Scientist: An exposed tryptophan sits on a helix of this bacterial antibiotic biosynthesis monooxygenase, among acidic and polar residues. Here is the target: MTAYNVVRMRVKEGREQDFIDRNWQVDPELMKGLKRISIVSTGDRNYCLIGEWEDAEAIAGAGPIMISALDTFRDTLEDLGLGTGVTEAMSGEAVIVGYGKGESP

And the starting antibody Fv: VH: EVQLQQSGPELEKPGASVKISCKASGYTFTDYIMNWVKQSNGKSLEWIGNIFLPSDRISYNQKFKGRATLTVDKSSSTAYMQLKSLTSEDSAVYYCARGRRPAMAFVYWGQGTTLTVSS VL: DIQMTQSPASLSASVGETVTITCRASKNIIYLLAWYQQKQGKSPQLLVYNAAYLAEGVPSRFSGSGSGTQFSLKINSLQPEDFGSYYCQHGEITSVTFGGGTKLEIK

Predicted complex (target, then binder):
Amino acid sequence: MTAYNVVRMRVKEGREQDFIDRNWQVDPELMKGLKRISIVSTGDRNYCLIGEWEDAEAIAGAGPIMISALDTFRDTLEDLGLGTGVTEAMSGEAVIVGYGKGESP
Amino acid sequence: EVQLQQSGPELEKPGASVKISCKASGYTFTDYIMNWVKQSNGKSLEWIGNIFLPSDRISYNQKFKGRATLTVDKSSSTAYMQLKSLTSEDSAVYYCARGRRPAMAFVYWGQGTTLTVSS
Amino acid sequence: DIQMTQSPASLSASVGETVTITCRASKNIIYLLAWYQQKQGKSPQLLVYNAAYLAEGVPSRFSGSGSGTQFSLKINSLQPEDFGSYYCQHGEITSVTFGGGTKLEIK
Repeated sequence: MTAYNVVRMRVKEGREQDFIDRNWQVDPELMKGLKRISIVSTGDRNYCLIGEWEDAEAIAGAGPIMISALDTFRDTLEDLGLGTGVTEAMSGEAVIVGYGKGESP
Repeated sequence: EVQLQQSGPELEKPGASVKISCKASGYTFTDYIMNWVKQSNGKSLEWIGNIFLPSDRISYNQKFKGRATLTVDKSSSTAYMQLKSLTSEDSAVYYCARGRRPAMAFVYWGQGTTLTVSS
Repeated sequence: DIQMTQSPASLSASVGETVTITCRASKNIIYLLAWYQQKQGKSPQLLVYNAAYLAEGVPSRFSGSGSGTQFSLKINSLQPEDFGSYYCQHGEITSVTFGGGTKLEIK
């Protein structure tokens, strides 16, 4: 079952271009089962990374690699003040798929 | 097939400037990072700098900052490295090298351009 | 600035031997380490990226290992075509540093 992870981040003032550039460096070949990744700007230096994966097990298996990838741009991020450090992450299986044009249910 | 074709050998006098070209083909030029590397005495490798083309970011090794200038012509898929105020220590082979997307390993290298600086 | 200390500077070995070249980073570079081979008169060629992943077309007798500050390139069952120079390299978008190189001579 297709699964997704979402990672919220806030980038330090003056570091947004560096954050974007360093995320271009992250190697998706290291993340088995990854189908697509998008990084979305939501304003006020806030960003969401959205990953689409073959299944939830692929997300779990990619944990160590994702932490290593985060380390390549961690210094561009603010602490979110939530006791979780620089990221707020969630994941789950898709319950609705195929609302997009040209997608097959 | 990816190719990086560099301009031919250069012979210059101290104090002059040189501009070396690197024409890329076989890939989307603006999706990758282009690096320049100096090799002295057939051994020492030194990074000069790069252009990260997705954002047009230019970074230099501090040793070369102020003397080296990296530019591109996107319409011809060509990168350039200009080095000014030449000395005999600039005599070396110069390479362009394309980084691996998205990792920074240099997968493709130009054939090298030999620069000789002599009085 | 990150400094890359590569050893040994030169190495002599026989065909069929196993050799190991090491590289130490002055600070934690995670997995951002590559290895290159350069034969005399030729451009460098990528062997290993991300510390342990073989580049396309590289024989499986080559392997990379390590993370953080300590890295190794291993060549099993050395072949005559393996002589030349080897370089480690740390790289990120704004900074690249090469090791001093290792000249491998085949006896």

Colleague: Each chain is numbered sequentially, with H: marking heavy, L: light and no prefix the target. Every structure, and every gain, loss or tie, is a computed estimate rather than a measurement.

Scientist: H:Pro102 in CDR-H3 rests against Gln25, Val26, Asp27 and Pro28, where a target helix gives way to a loop. What does H:Pro102Thr do?

Colleague: It ranks about the same, so the starting design stays. Threonine hydrogen-bonds to Asp27 and still meets Pro28, but loses Gln25 and Val26, while L:Glu92 loses its salt bridge to Arg22. These changes may cancel.

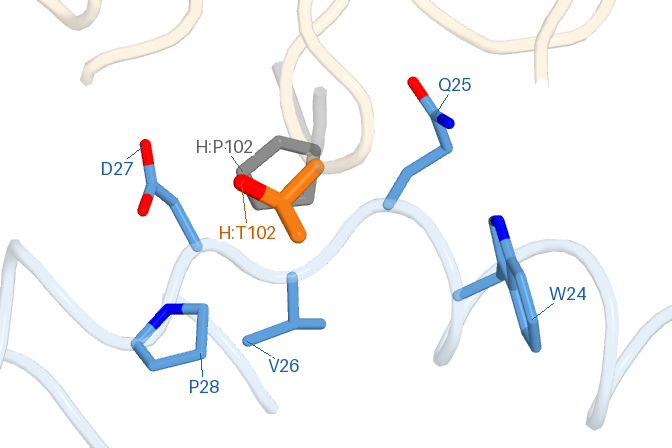
H:Pro102Thr beside Trp24 through Pro28, with the old side chain gray, the new one orange and target residues blue. Here and below, any dashes link polar atoms that lie close in one sampled model; the text counts only contacts that most of the models share.

Scientist: And H:Pro102Ala?

Colleague: The modelled interface holds about level. Alanine keeps only Asp27, so proline's wider contacts seem dispensable.

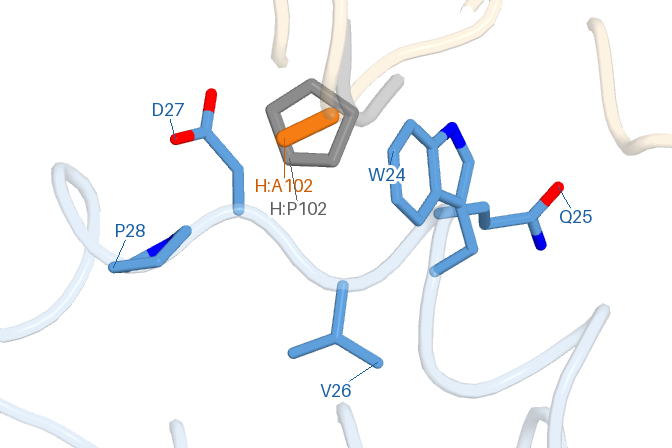
H:Pro102Ala beside Trp24 through Pro28.

Scientist: L:Ile93 in CDR-L3 touches Asp21, Arg22 and Gln25, and its backbone hydrogen-bonds to Gln25. What about L:Ile93Ala?

Colleague: The variant ranks far worse, with no reliably placed complex. Alanine retains the backbone, so the likely loss is hydrophobic bulk against the helix.

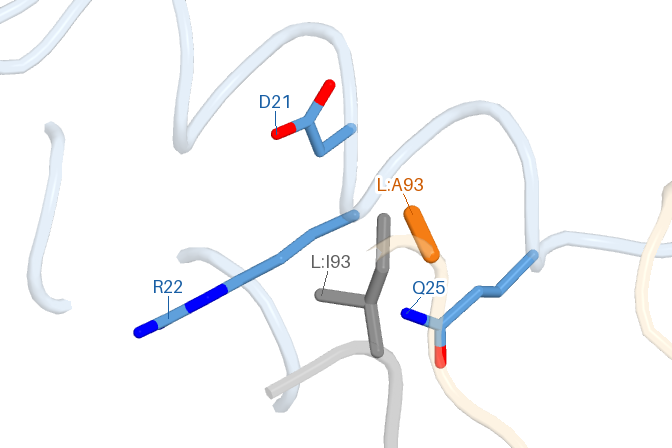
L:Ile93Ala with Asp21, Arg22 and Gln25.

Scientist: H:Arg101 in CDR-H3 lies against Trp24. How does H:Arg101Gly fare?

Colleague: The modelled interface deteriorates sharply, and the docking becomes uncertain. Glycine removes the side chain and may also loosen the loop.

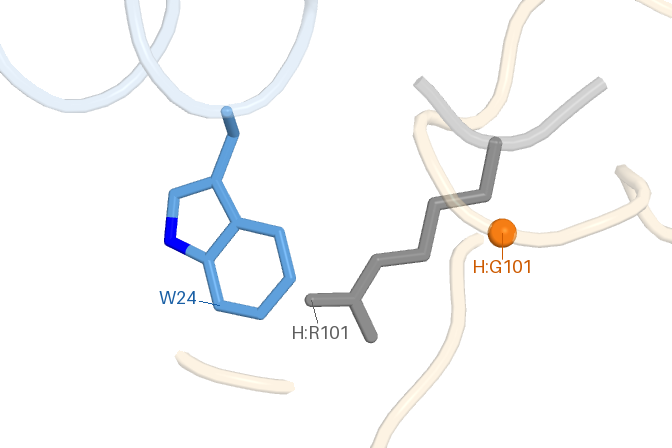
H:Arg101Gly with Trp24.

Scientist: L:Asn50 in CDR-L2 hydrogen-bonds to Asp27 and touches Leu30. What happens with L:Asn50Gly?

Colleague: The modelled interaction gets weaker. Glycine only grazes Leu30, and although L:Tyr31 gains Ile65, the L:Glu92 salt bridge disappears. Losing the amide and its packing probably contributes.

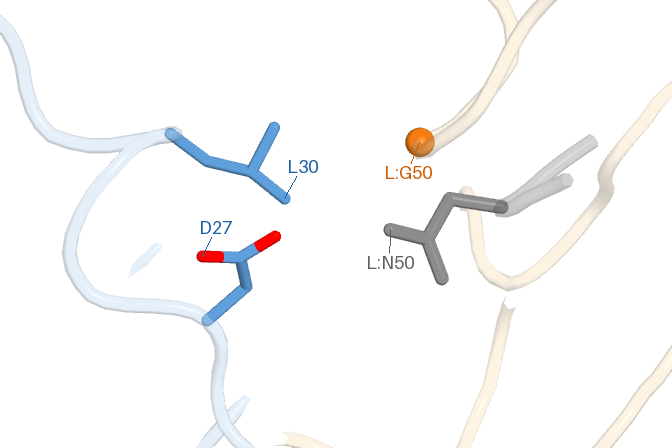
L:Asn50Gly with Asp27 and Leu30.

Scientist: H:Phe52 in CDR-H2 contacts Asp21 and Trp24. What of H:Phe52Leu?

Colleague: It ranks much worse, without a dependable binding arrangement. Leucine is hydrophobic too, but a flat aromatic ring may suit the tryptophan better.

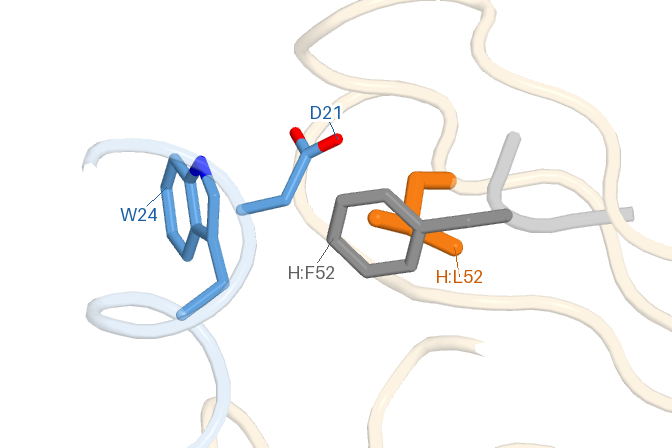
H:Phe52Leu with Asp21 and Trp24.

Scientist: Nearby, H:Pro54 also touches Trp24. How about H:Pro54Ala?

Colleague: The modelled interface deteriorates greatly, leaving no trustworthy complex. Proline restricts the backbone, so it may hold CDR-H2 in shape.

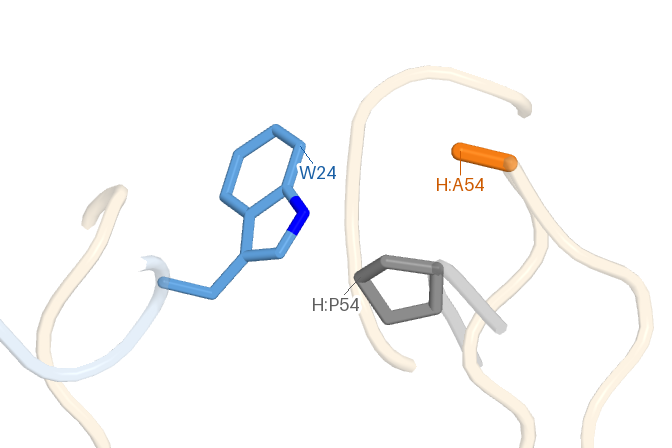
H:Pro54Ala with Trp24.

Scientist: And H:Pro54Thr?

Colleague: Far worse in rank, and again the antibody finds no clear placement. A branched, polar side chain apparently cannot replace the ring.

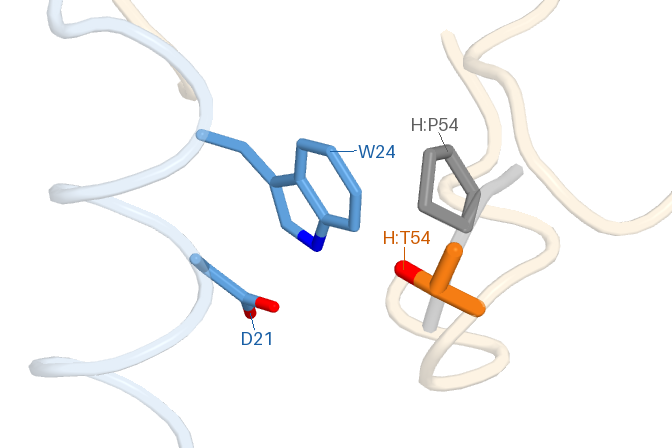
H:Pro54Thr with Asp21 and Trp24.

Scientist: Back at H:Pro102, against Gln25 through Pro28, what does H:Pro102Tyr do?

Colleague: The modelled interface improves, making this the best design so far. Tyrosine packs against Asp27 and Pro28. Threonine reached both too, so the advantage may lie in the broad aromatic face, a common partner for proline.

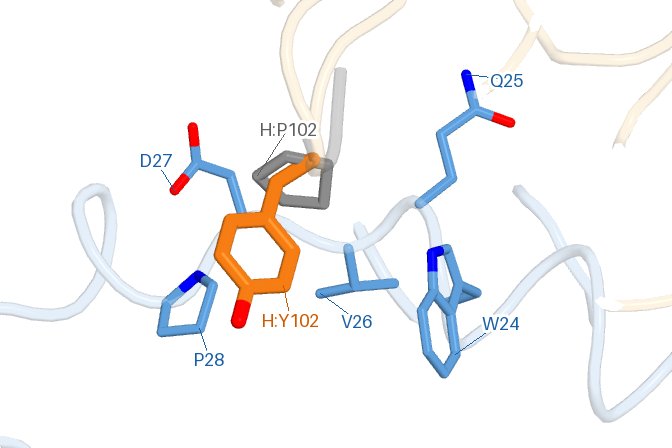
H:Pro102Tyr beside Trp24 through Pro28.

Scientist: With H:Tyr102 kept, what about H:Pro54Tyr, at the proline touching Trp24?

Colleague: It ranks far worse, with no convincing docked structure. Small, polar and aromatic replacements all fall short, which suggests proline's geometry matters.

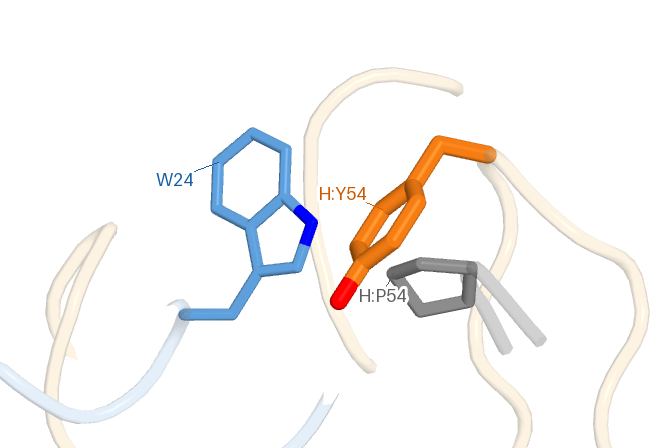
H:Pro54Tyr with Trp24.

Scientist: H:Ile33 in CDR-H1 has no consistent target contact. What comes of H:Ile33Met?

Colleague: The modelled interaction gets stronger, and the mutation joins H:Tyr102 in the best design so far. Methionine only brushes Gln25, but L:Ile30 gains Asp71 and Thr72, and L:Tyr31 gains Ala69. Meanwhile H:Arg101 leaves Trp24, and L:Ile93 loses its backbone hydrogen bond. The effect looks indirect, perhaps a shift in how the antibody sits.

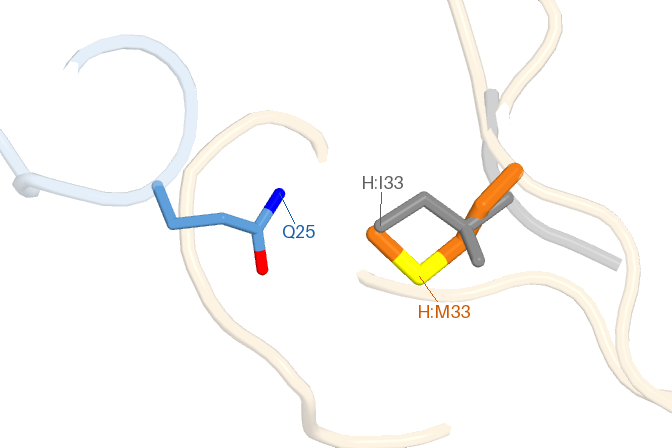
H:Ile33Met with Gln25.

Scientist: L:Leu32 in CDR-L1 now touches Thr72. What does L:Leu32Phe do?

Colleague: This variant ranks worse. Phenylalanine keeps Thr72 and H:Tyr102 gains Trp24, but L:Ile30 and L:Tyr31 lose the contacts they just acquired. In this setting, the ring may displace its neighbours.

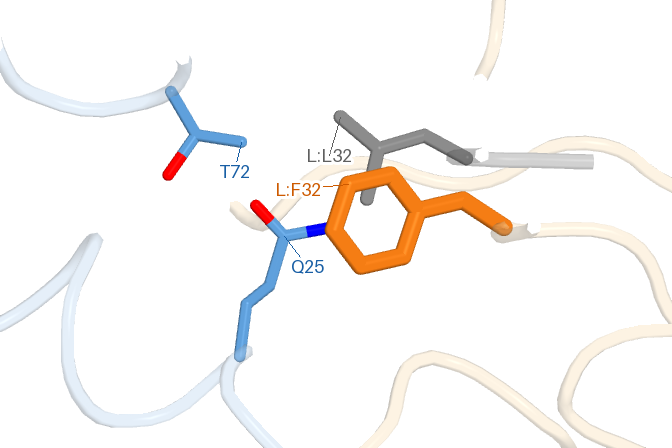
L:Leu32Phe with Gln25 and Thr72.

Scientist: H:Ser55 in CDR-H2 hydrogen-bonds to Asp21, framework L:Tyr49 hydrogen-bonds to Glu29, and L:Asn50 touches Leu30. What about H:Ser55His + L:Tyr49Arg + L:Asn50Val?

Colleague: The modelled interface deteriorates severely, and no arrangement is credible. Both hydrogen-bonding side chains change at once, but no single mutation can be blamed.

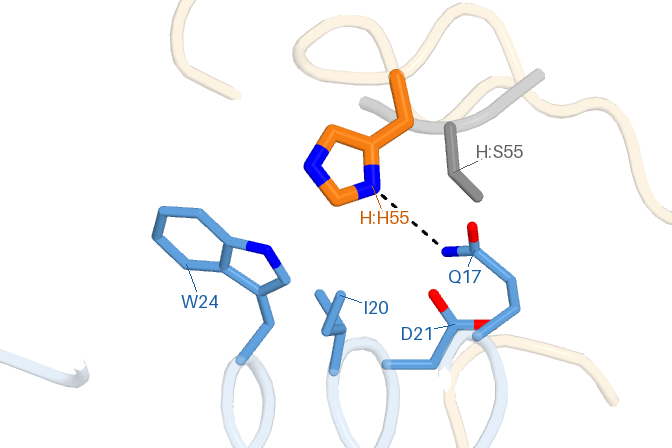
H:Ser55His with Gln17, Ile20, Asp21 and Trp24.

Scientist: L:Ile93 at this point packs against Asp21. How does L:Ile93Asn fare?

Colleague: The modelled interaction gets weaker. Asparagine hydrogen-bonds to the Asp21 backbone, L:Gly91 bonds to Gln25 and H:Tyr102 gains Trp24. However, H:Phe52 and H:Ser55 lose Asp21, and H:Pro54 loses Trp24. Together with alanine, this suggests the position needs nonpolar bulk.

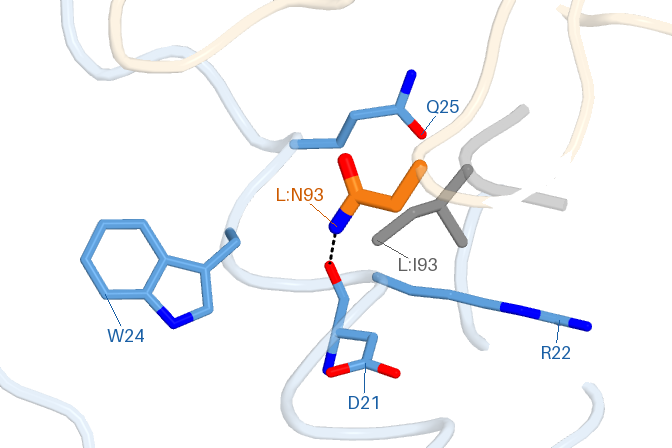
L:Ile93Asn with Asp21, Arg22, Trp24 and Gln25.

Scientist: And L:Asn50Ser, where asparagine touches Leu30?

Colleague: It ranks worse. Serine still meets Leu30, but neighbouring L:Tyr49 loses its hydrogen bond to Glu29. As with glycine, a smaller residue may support the surrounding contacts less well.

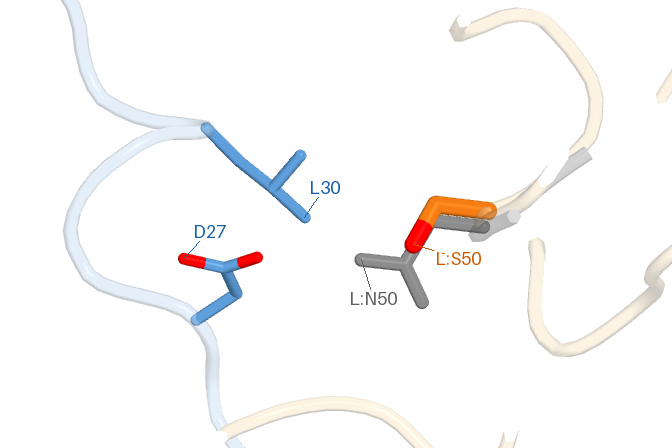
L:Asn50Ser with Asp27 and Leu30.

Scientist: L:Tyr31 in CDR-L1 spans Leu30, Ser68, Ala69 and Thr72. What happens with L:Tyr31Arg?

Colleague: The variant ranks far worse, and its position on the target is unresolved. A flexible, charged side chain probably suits this uncharged patch less than a ring does.

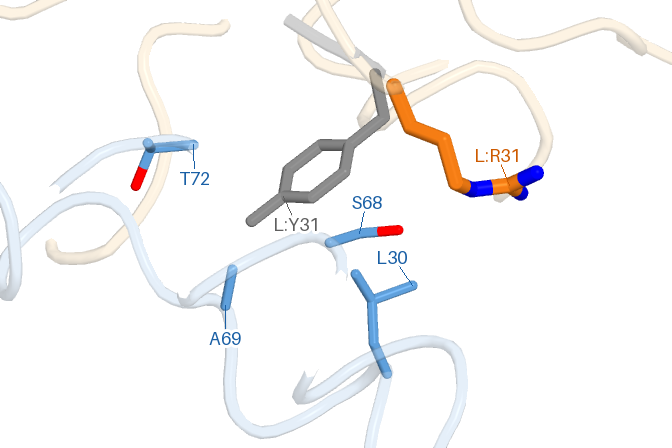
L:Tyr31Arg with Leu30, Ser68, Ala69 and Thr72.

Scientist: H:Ser55 bonds to Asp21, L:Ile30 in CDR-L1 touches Ser68, Asp71 and Thr72, and L:Leu32 touches Thr72. What about H:Ser55Lys + L:Ile30His + L:Leu32Phe?

Colleague: The modelled interface improves, and all three are kept. Lysine just skims Trp24, histidine meets Thr72, and phenylalanine reaches Arg22, Gln25 and Thr72. H:Arg57 gains Gln17 but loses its Asp18 salt bridge, H:Tyr102 gains Glu29, and the L:Gly91 backbone bonds to Gln25. H:Phe52 loses Asp21, and H:Pro54 loses Trp24. Since L:Leu32Phe alone ranks worse, its companions may let the ring settle differently, though the credit cannot be divided.

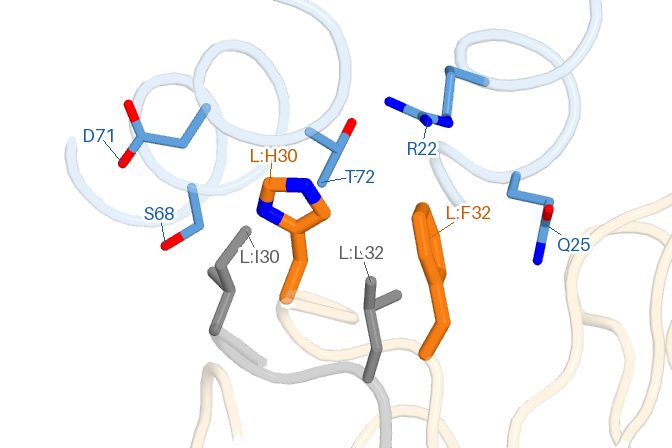
L:Ile30His + L:Leu32Phe with Arg22, Gln25, Ser68, Asp71 and Thr72.

Scientist: Which design is best overall?

Colleague: That one, carrying H:Ile33Met + H:Ser55Lys + H:Pro102Tyr + L:Ile30His + L:Leu32Phe. It ranks far better than the start, with a moderately confident predicted interface: VH: EVQLQQSGPELEKPGASVKISCKASGYTFTDYMMNWVKQSNGKSLEWIGNIFLPKDRISYNQKFKGRATLTVDKSSSTAYMQLKSLTSEDSAVYYCARGRRYAMAFVYWGQGTTLTVSS VL: DIQMTQSPASLSASVGETVTITCRASKNIHYFLAWYQQKQGKSPQLLVYNAAYLAEGVPSRFSGSGSGTQFSLKINSLQPEDFGSYYCQHGEITSVTFGGGTKLEIK

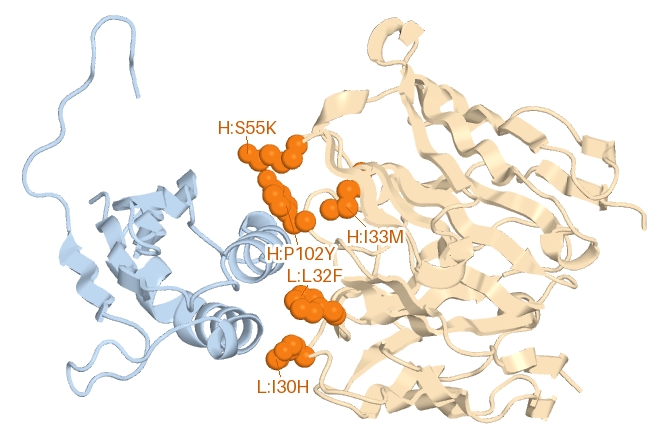
The whole final complex, with the target pale blue, the binder pale orange and side chains that differ from the start as orange spheres.

Scientist: So what does this target want from a binder?

Colleague: The predictions favor aromatic and nonpolar packing along its helices: H:Phe52 on Trp24, L:Ile93 against Asp21, Trp24 and Gln25, H:Tyr102 over Asp27 to Glu29, and L:Tyr31 against Ser68 and Thr72. L:Tyr53 covers Leu30, and light-chain backbone bonds hold Gln25. Complementary charges accompany these, though no variant tests them: H:Arg57 with Asp21, H:Arg100 with Asp27 and Glu29, and L:Glu92 with Arg22.

They also favor H:Met33 and retaining H:Pro54, H:Arg101 and L:Asn50, perhaps for structural support, since none has a firm target contact in the final model. L:Phe32 is favored only alongside its companion mutations. The changes to avoid are removing the ring at H:Phe52, putting arginine at L:Tyr31, shrinking H:Arg101 or L:Asn50, replacing H:Pro54, and making L:Ile93 small or polar.